Side-chain mutations in a minibinder against ribosomal protein uS2c

The target was small ribosomal subunit protein uS2c from Chaetosphaeridium globosum: MNSWNINLEDMMEAGVYLGHQARKWNPKMAPYIFAERKGIHIINLTQTARFLTEACDLLFNTAKNGEQFLIVGTKYQAADLVALTAKKSRCHYVNQKWLGGMLTNWTTIKKRLKKLQELESLESINGFDRFPKKEASNLKRQLAQLRKYLGGIRHMTKLPDIVIIIDQQHELTALKECLILGIPTICFVDTDCDPDLTDIPIPANDDSRASIQWILNKLTNSIREGRAFSKNDSIN

The starting design was an 80-residue minibinder: SKMRPRRQEYEAGEDMFDLHMEIAQMMLEYLNEQERLTKAAGNDQKELAYIQNLKDQVYRIFPRLRKKWKEWKEDYARRS

In silico complex, binder last:
Amino acid sequence: MNSWNINLEDMMEAGVYLGHQARKWNPKMAPYIFAERKGIHIINLTQTARFLTEACDLLFNTAKNGEQFLIVGTKYQAADLVALTAKKSRCHYVNQKWLGGMLTNWTTIKKRLKKLQELESLESINGFDRFPKKEASNLKRQLAQLRKYLGGIRHMTKLPDIVIIIDQQHELTALKECLILGIPTICFVDTDCDPDLTDIPIPANDDSRASIQWILNKLTNSIREGRAFSKNDSIN
Amino acid sequence: SKMRPRRQEYEAGEDMFDLHMEIAQMMLEYLNEQERLTKAAGNDQKELAYIQNLKDQVYRIFPRLRKKWKEWKEDYARRS
């Protein structure tokens, strides 16, 4: 049953199988590794297909229920992909920098989001023009910083129901916050990751833009399909 | 007129083809073993159908890789 068009050949062409140096591996990844070639681990894509299918099924059903998603990925190779795919699937995202406490200190983050909204409203009516030049410059700088780090969650009214994490090692702080709060996660886990820390590990190359893009597109498409299904039932 | 080290490019292409063929073979061997274990554990028909779908995909990979490799070699020859 391949309702998400998860094809092994497509994953091979995107380089999803290419792990890290064998000497840097986490032994917990052993069930997901085929072999070592030229000092690099080769990921078992049949396992990738199974977990990706499970993740897509979960995301479809969760989106059908109108629940909220957060996509976290701050690696330079993928930051723009995270924003693009999140916008297309109406997910919240963090693609610049994870600020410690973004989830675990949600009360403080809500206050900063309110300030962002206030400054955006002020900008929309040219309200900075009413301030002395120095004060206007400071407000514009503050707005720029809030947009940079919080813009992807500007519409988040509550904690997300599921968090998608592009690189477990790179985003470990975000993952730990989800663990504290009991928020389910879907993580791309390369050969140096701990698959036991996440609810759905997706064994995959987490360094290649092509690999990240292919997997993220599958995940976000399942969200889009789930939202479309819910809209068809909106009157019922 | 790109005068790059053509021999190194050809060897890299051949290494990639060999690696992909080997990966496909490893996937097939893994899936055959999973099929055997599933039959021994009680013949879960949903799992067997899932395994067969993946095996069918792997069987198609072999001729597609050979075709892509042939096409790559022909293109490489035209560029030299």
């Amino acid at each position: 049953m391949n309702s998400w068009n998860i094809n092994l050949e497509d994953m091979m062409e995107a380089g999803v199988y290419l792990g890290h140096q064998a000497r840097k591996w986490n032994p917990k990844m052993a069930p997901y590794i085929f072999a070592e070639r030229k000092g690099i681990h080769i990921i078992n894509l049949t396992q990738t297909a199974r977990f990706l299918t499970e993740a897509c099924d979960l995301l479809f059903n969760t989106a059908k229920n109108g629940e909220q998603f957060l996509i976290v990925g701050t690696k330079y190779q993928a930051a723009d992909l995270v924003a693009l795919t999140a916008k297309k699937s109406r997910c919240h995202y963090v693609n610049q920098k994870w600020l410690g406490g973004m989830l675990t200190n949600w009360t403080t983050i809500k206050k900063r989001l309110k300030k962002l909204q206030e400054l955006e409203s002020l900008e929309s009516i040219n309200g900075f023009d009413r301030f002395p030049k120095k004060e206007a410059s400071n407000l514009k700088r503050q707005l720029a910083q809030l947009r940079k780090y919080l813009g992807g969650i500007r519409h988040m009214t509550k904690l997300p129901d599921i968090v998608i994490i592009i690189d477990q090692q790179h985003e470990l702080t975000a993952l730990k916050e989800c663990l504290i709060l009991g928020i389910p996660t879907i993580c791309f886990v390369d050969t140096d990751c701990d698959p036991d820390l996440t609810d759905i590990p997706i064994p995959a190359n987490d360094d290649s833009r092509a690999s990240i893009q292919w997997i993220l597109n599958k995940l976000t498409n399942s969200i889009r399909e789930g939202r479309a299904f819910s809209k068809n039932d909106s009157i019922n | 007129s790109k005068m790059r080290p053509r021999r190194q490019e050809y060897e890299a292409g051949e290494d990639m083809f060999d690696l992909h063929m080997e990966i496909a073979q490893m996937m097939l061997e893994y899936l055959n073993e999973q099929e055997r274990l599933t039959k021994a554990a009680g013949n879960d028909q949903k799992e067997l159908a899932y395994i067969q779908n993946l095996k069918d995909q792997v069987y198609r990979i072999f001729p597609r890789l050979r075709k892509k490799w042939k096409e790559w070699k022909e293109d490489y020859a035209r560029r030299s």

The target site had a largely nonpolar center, formed by Leu8, Met12, Tyr17, Phe34, Ile42 and Thr46, bordered by the charged Glu9, Glu13, Arg37, Lys38 and Arg50. The binder met it with two helices. All structures and binding changes described here were computed predictions, not measurements.

The first candidate changed aspartate 15 to glutamate in the binder's first helix, where Asp15 formed a salt bridge with target Lys38. Predicted affinity stayed about level with the starting design, which was retained. Glu15 made the same bridge, suggesting that either acid could reach the lysine.

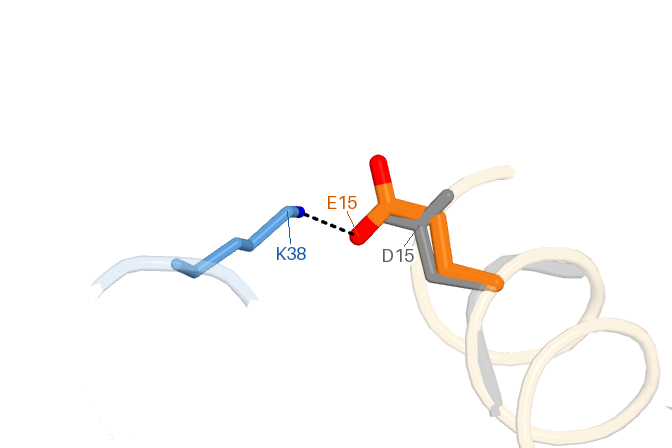
Aspartate 15 to glutamate, with the old side chain gray, the new one orange and target Lys38 blue. Only one of the repeated predictions is pictured each time, with dashes for its possible hydrogen bonds; some don't hold up in repeat predictions, and the text doesn't count them.

The next candidate combined isoleucine 23 to tyrosine, leucine 31 to serine and glutamine 57 to asparagine. Ile23 had nestled against target Met12, Tyr17 and Ile42, Leu31 had touched target Thr46, and Gln57 had hydrogen-bonded to the backbone of target Leu8. Predicted binding worsened greatly, and the mutations were dropped. The binder could not be placed reliably, so its new contacts were unknown. Tyrosine may have crowded the nonpolar center while the shorter side chains lost their reach, but no single mutation could be blamed.

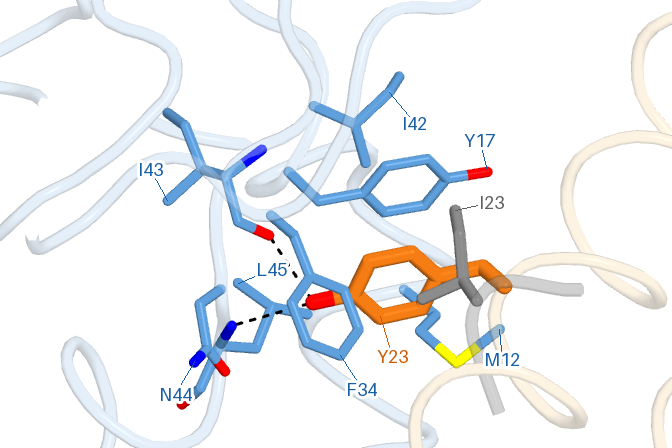
Isoleucine 23 to tyrosine, among target residues including Met12, Tyr17, Phe34 and Ile42.

Tyrosine 50 to glutamine, in the second helix, replaced a ring that lay against target Arg50 and hydrogen-bonded to its backbone. The variant was expected to bind about as well as before and was not kept. Gln50 still rested on the arginine without the hydrogen bond, which implied that the bond contributed little.

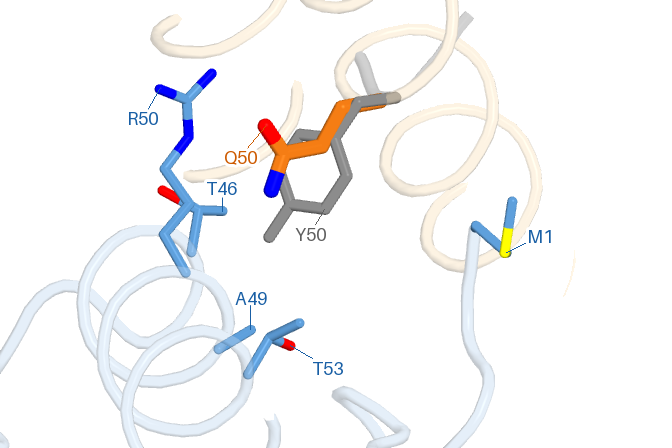
Tyrosine 50 to glutamine, near target Thr46, Ala49 and Arg50.

Arginine 64 to aspartate reversed the charge of a second-helix residue that leaned on target Glu9 and formed a salt bridge with it. The modelled interaction gained greatly in strength, and this became the best design so far. Asp64 still touched the glutamate, now placing like charges together, so the contacts did not explain the gain. Possibly a short side chain fitted here more easily than a long arginine.

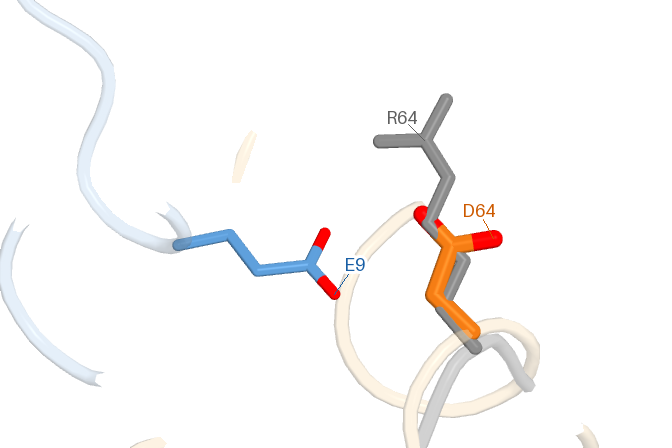
Arginine 64 to aspartate, beside target Glu9.

Proline 63 to lysine altered the neighboring binder position, which had no stable contact with the target. The model left binding about unchanged, and proline stayed. Lys63 also found no lasting partner, although binder Leu19 now touched target Arg37 and binder Gln57 touched target Asn7. Removing a proline often steadies a helix, but no benefit showed here.

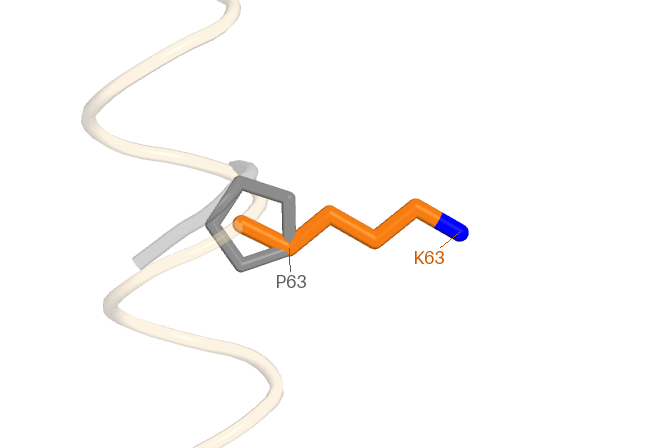
Proline 63 to lysine, with no target residue near enough to draw.

Tyrosine 50 to phenylalanine removed the hydroxyl that bonded to the backbone of target Arg50. Against the best design so far, it was predicted to give a slightly better binder, and it was carried forward with Asp64. Phe50 still lay against the arginine, and binder Leu54 gained contact with target Thr46 and Ala49. The plain ring may have let the helix settle more snugly.

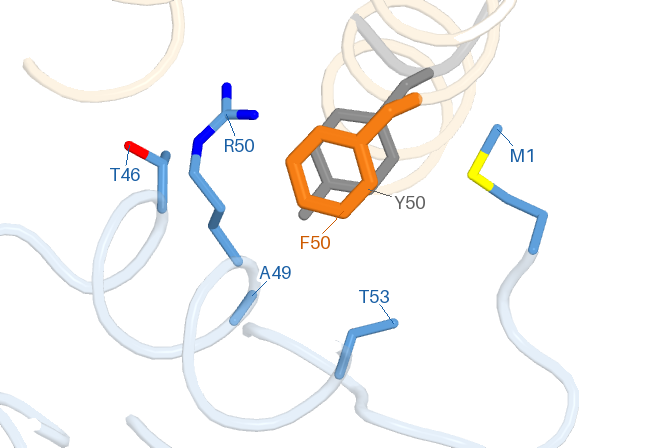
Tyrosine 50 to phenylalanine, near target Thr46, Ala49 and Arg50.

Tyrosine 10 to phenylalanine made the same exchange in the first helix, at a residue without a consistent target partner. Predicted affinity sank below that of the best design so far, and tyrosine was retained. Phe10 met target Leu18, Arg37, Lys38 and Ile40, while binder Arg6 hydrogen-bonded to the target backbone at Leu18 and Gly19. However, binder Ile61 lost target Met12, and binder Asp64 left target Glu9. The new patch seemed to draw the binder into a position that cost the second helix some of its grip.

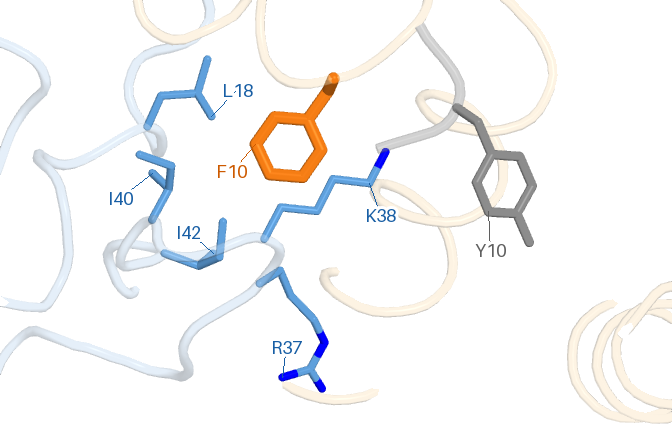
Tyrosine 10 to phenylalanine, with the old binder overlaid on the new pose near target Leu18, Arg37, Lys38 and Ile40.

Another candidate joined serine 1 to glycine, glutamate 11 to glutamine and methionine 16 to leucine. Met16 grazed target Tyr17, and the other two had no regular contact. Computed binding improved slightly, and all three entered the best design so far. Leu16 likewise only brushed the tyrosine, and Gly1 and Gln11 stayed free, so the contacts offered no explanation and no one mutation could be credited.

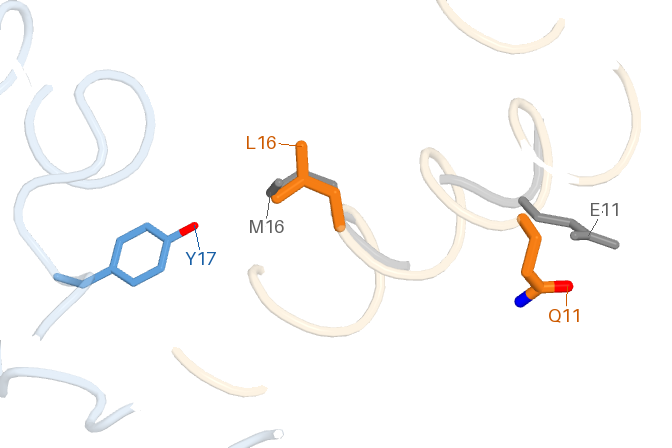
Methionine 16 to leucine and glutamate 11 to glutamine, with target Tyr17.

Asparagine 53 to leucine changed a second-helix residue that skimmed target Met1 and Asn2. The variant was expected to be about as able to bind and was set aside. Leu53 held no lasting contact, while binder Lys46 reached target Met1. Light contacts with this end of the target apparently mattered little.

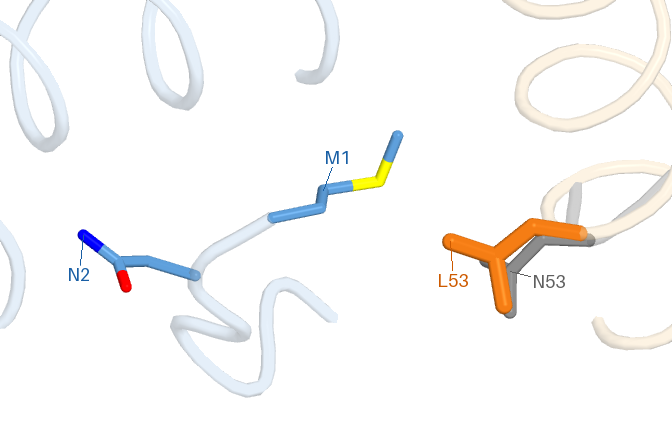
Asparagine 53 to leucine, near target Met1 and Asn2.

Leucine 19 to glutamine, glutamate 22 to tryptophan and phenylalanine 50 to lysine came together. Leu19 had rested on target Tyr17, Glu22 had paired with target Arg37, and Phe50 had lain against target Arg50. The modelled interaction lost much of its strength, and the candidate was discarded. Gln19 hydrogen-bonded to target Tyr17 and Trp22 spread over target Ala35, Arg37 and Ile42, but Lys50 found no partner. The salt bridges to both target arginines disappeared, and binder Ile23 and Met26 lost target Met12 and Ala35, respectively. Removing an acid and adding a base near arginines probably hurt, as may the bulk of tryptophan, though these effects were not separated.

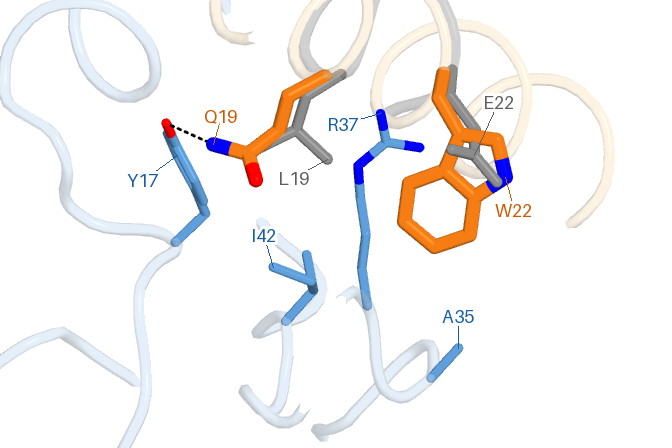
Glutamate 22 to tryptophan and leucine 19 to glutamine, with target Tyr17, Ala35, Arg37 and Ile42.

Methionine 3 to leucine altered a residue in the binder's opening loop that had no persistent target contact. The model left interface strength about the same, and methionine stayed. Leu3 remained free. Elsewhere, binder Phe50 gained target Met1, while binder Asp15 and Leu54 lost target Lys38 and Ala49, respectively, suggesting that these contacts were minor.

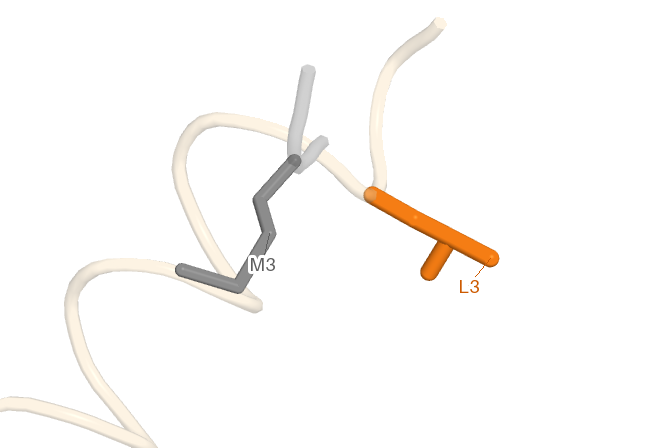
Methionine 3 to leucine, with the old binder overlaid on the new pose and no target residue near enough to draw.

Asparagine 53 to aspartate put a charge on the residue that skimmed target Met1 and Asn2. Against the best design so far, binding was predicted to be essentially unchanged, and the mutation was not adopted. Asp53 made the same faint contacts, so this position seemed as indifferent to an acid as to leucine.

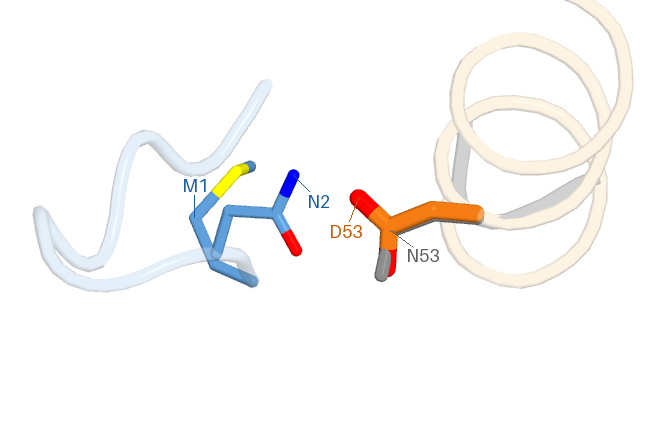
Asparagine 53 to aspartate, near target Met1 and Asn2.

The next candidate combined glutamate 14 to lysine, isoleucine 61 to methionine and aspartate 64 to asparagine. Glu14 had no stable partner, Ile61 sat against target Leu8, Glu9 and Met12, and Asp64 adjoined target Glu9. Predicted affinity stayed about level, and none was kept. Lys14 remained free, Met61 covered the same patch, and Asn64 hydrogen-bonded to the glutamate. Binder Asn53 and Leu65 also gained target Asn2 and Met12, respectively. Methionine seemed an adequate nonpolar substitute, although opposing effects could have cancelled.

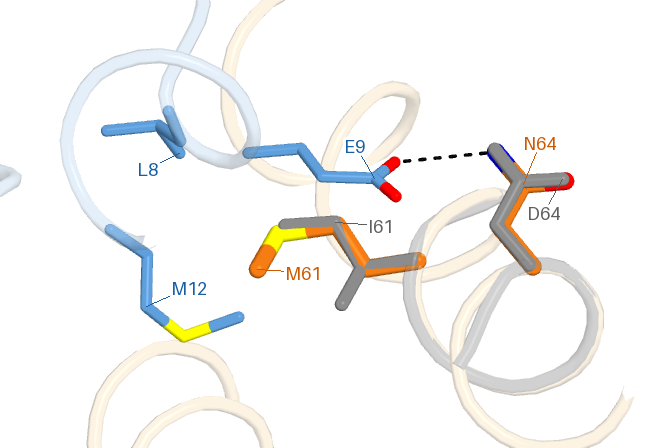
Isoleucine 61 to methionine and aspartate 64 to asparagine, with target Leu8, Glu9 and Met12.

Aspartate 64 to asparagine was then made alone, neutralizing the charge beside target Glu9. Computed binding held, and aspartate stayed. Asn64 touched and hydrogen-bonded to the glutamate, amid small shifts that included loss of the bridge to target Lys38. Since acid and amide fared alike, the earlier gain over arginine probably owed more to shortening the side chain or removing its positive charge than to adding a negative one.

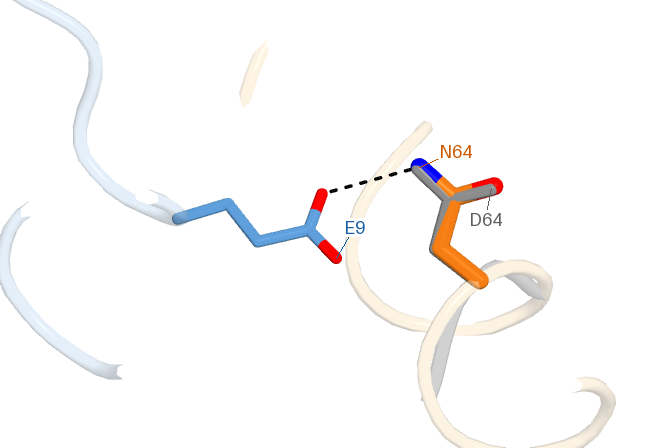
Aspartate 64 to asparagine, beside target Glu9.

Tyrosine 30 to aspartate removed a first-helix ring that lay on target Phe34 and Thr46. The variant was expected to bind about equally well and was not carried forward. Asp30 still touched target Phe34 and hydrogen-bonded to target Asn44 and Thr46, while binder Gln34 bonded to target Thr46 and Arg50. Polar contacts plausibly made up for the missing ring.

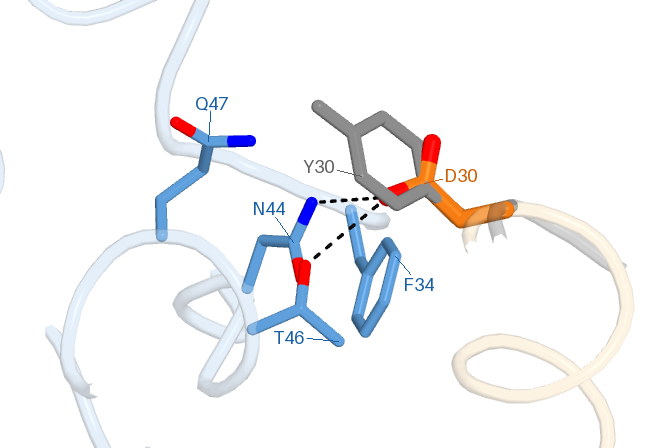
Tyrosine 30 to aspartate, with target Phe34, Asn44, Thr46 and Gln47.

The best design overall carried Gly1, Gln11, Leu16, Phe50 and Asp64, had a confidently modelled interface, and was predicted to bind far better than the start: GKMRPRRQEYQAGEDLFDLHMEIAQMMLEYLNEQERLTKAAGNDQKELAFIQNLKDQVYRIFPDLRKKWKEWKEDYARRS

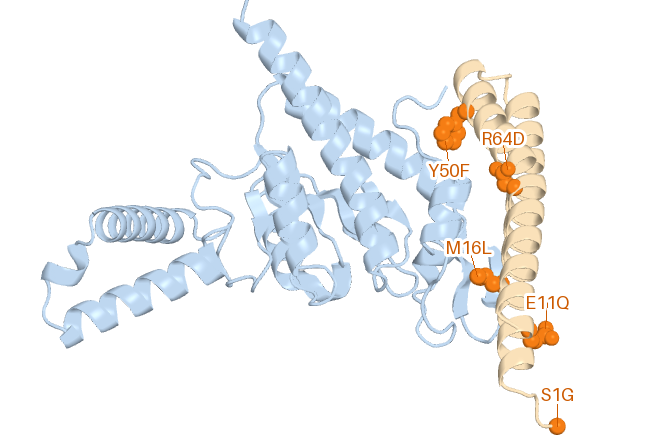
The final complex, with the target pale blue, the binder pale orange and the mutated side chains as orange spheres.

The predictions favored a binder that covered the target's center with nonpolar side chains: Leu19, Ile23, Met26, Met27 and Leu31 from its first helix, and Leu54 and Ile61 from its second. Binder His20 and Gln57 added hydrogen bonds to target Tyr17 and the target backbone, respectively. At the rim, binder acids at 22 and 47 paired with target Arg37 and Arg50, and binder Lys68 with target Glu9 and Glu13, whereas the bridge to target Lys38 seemed dispensable.

The clearest predicted preference was for a short aspartate or asparagine over arginine at binder position 64, with a slight one for phenylalanine at 50. Position 30 accepted either tyrosine or aspartate. The predictions argued against phenylalanine at 10, against enlarging residue 23 while shortening 31 and 57, and against combining glutamine at 19, tryptophan at 22 and lysine at 50.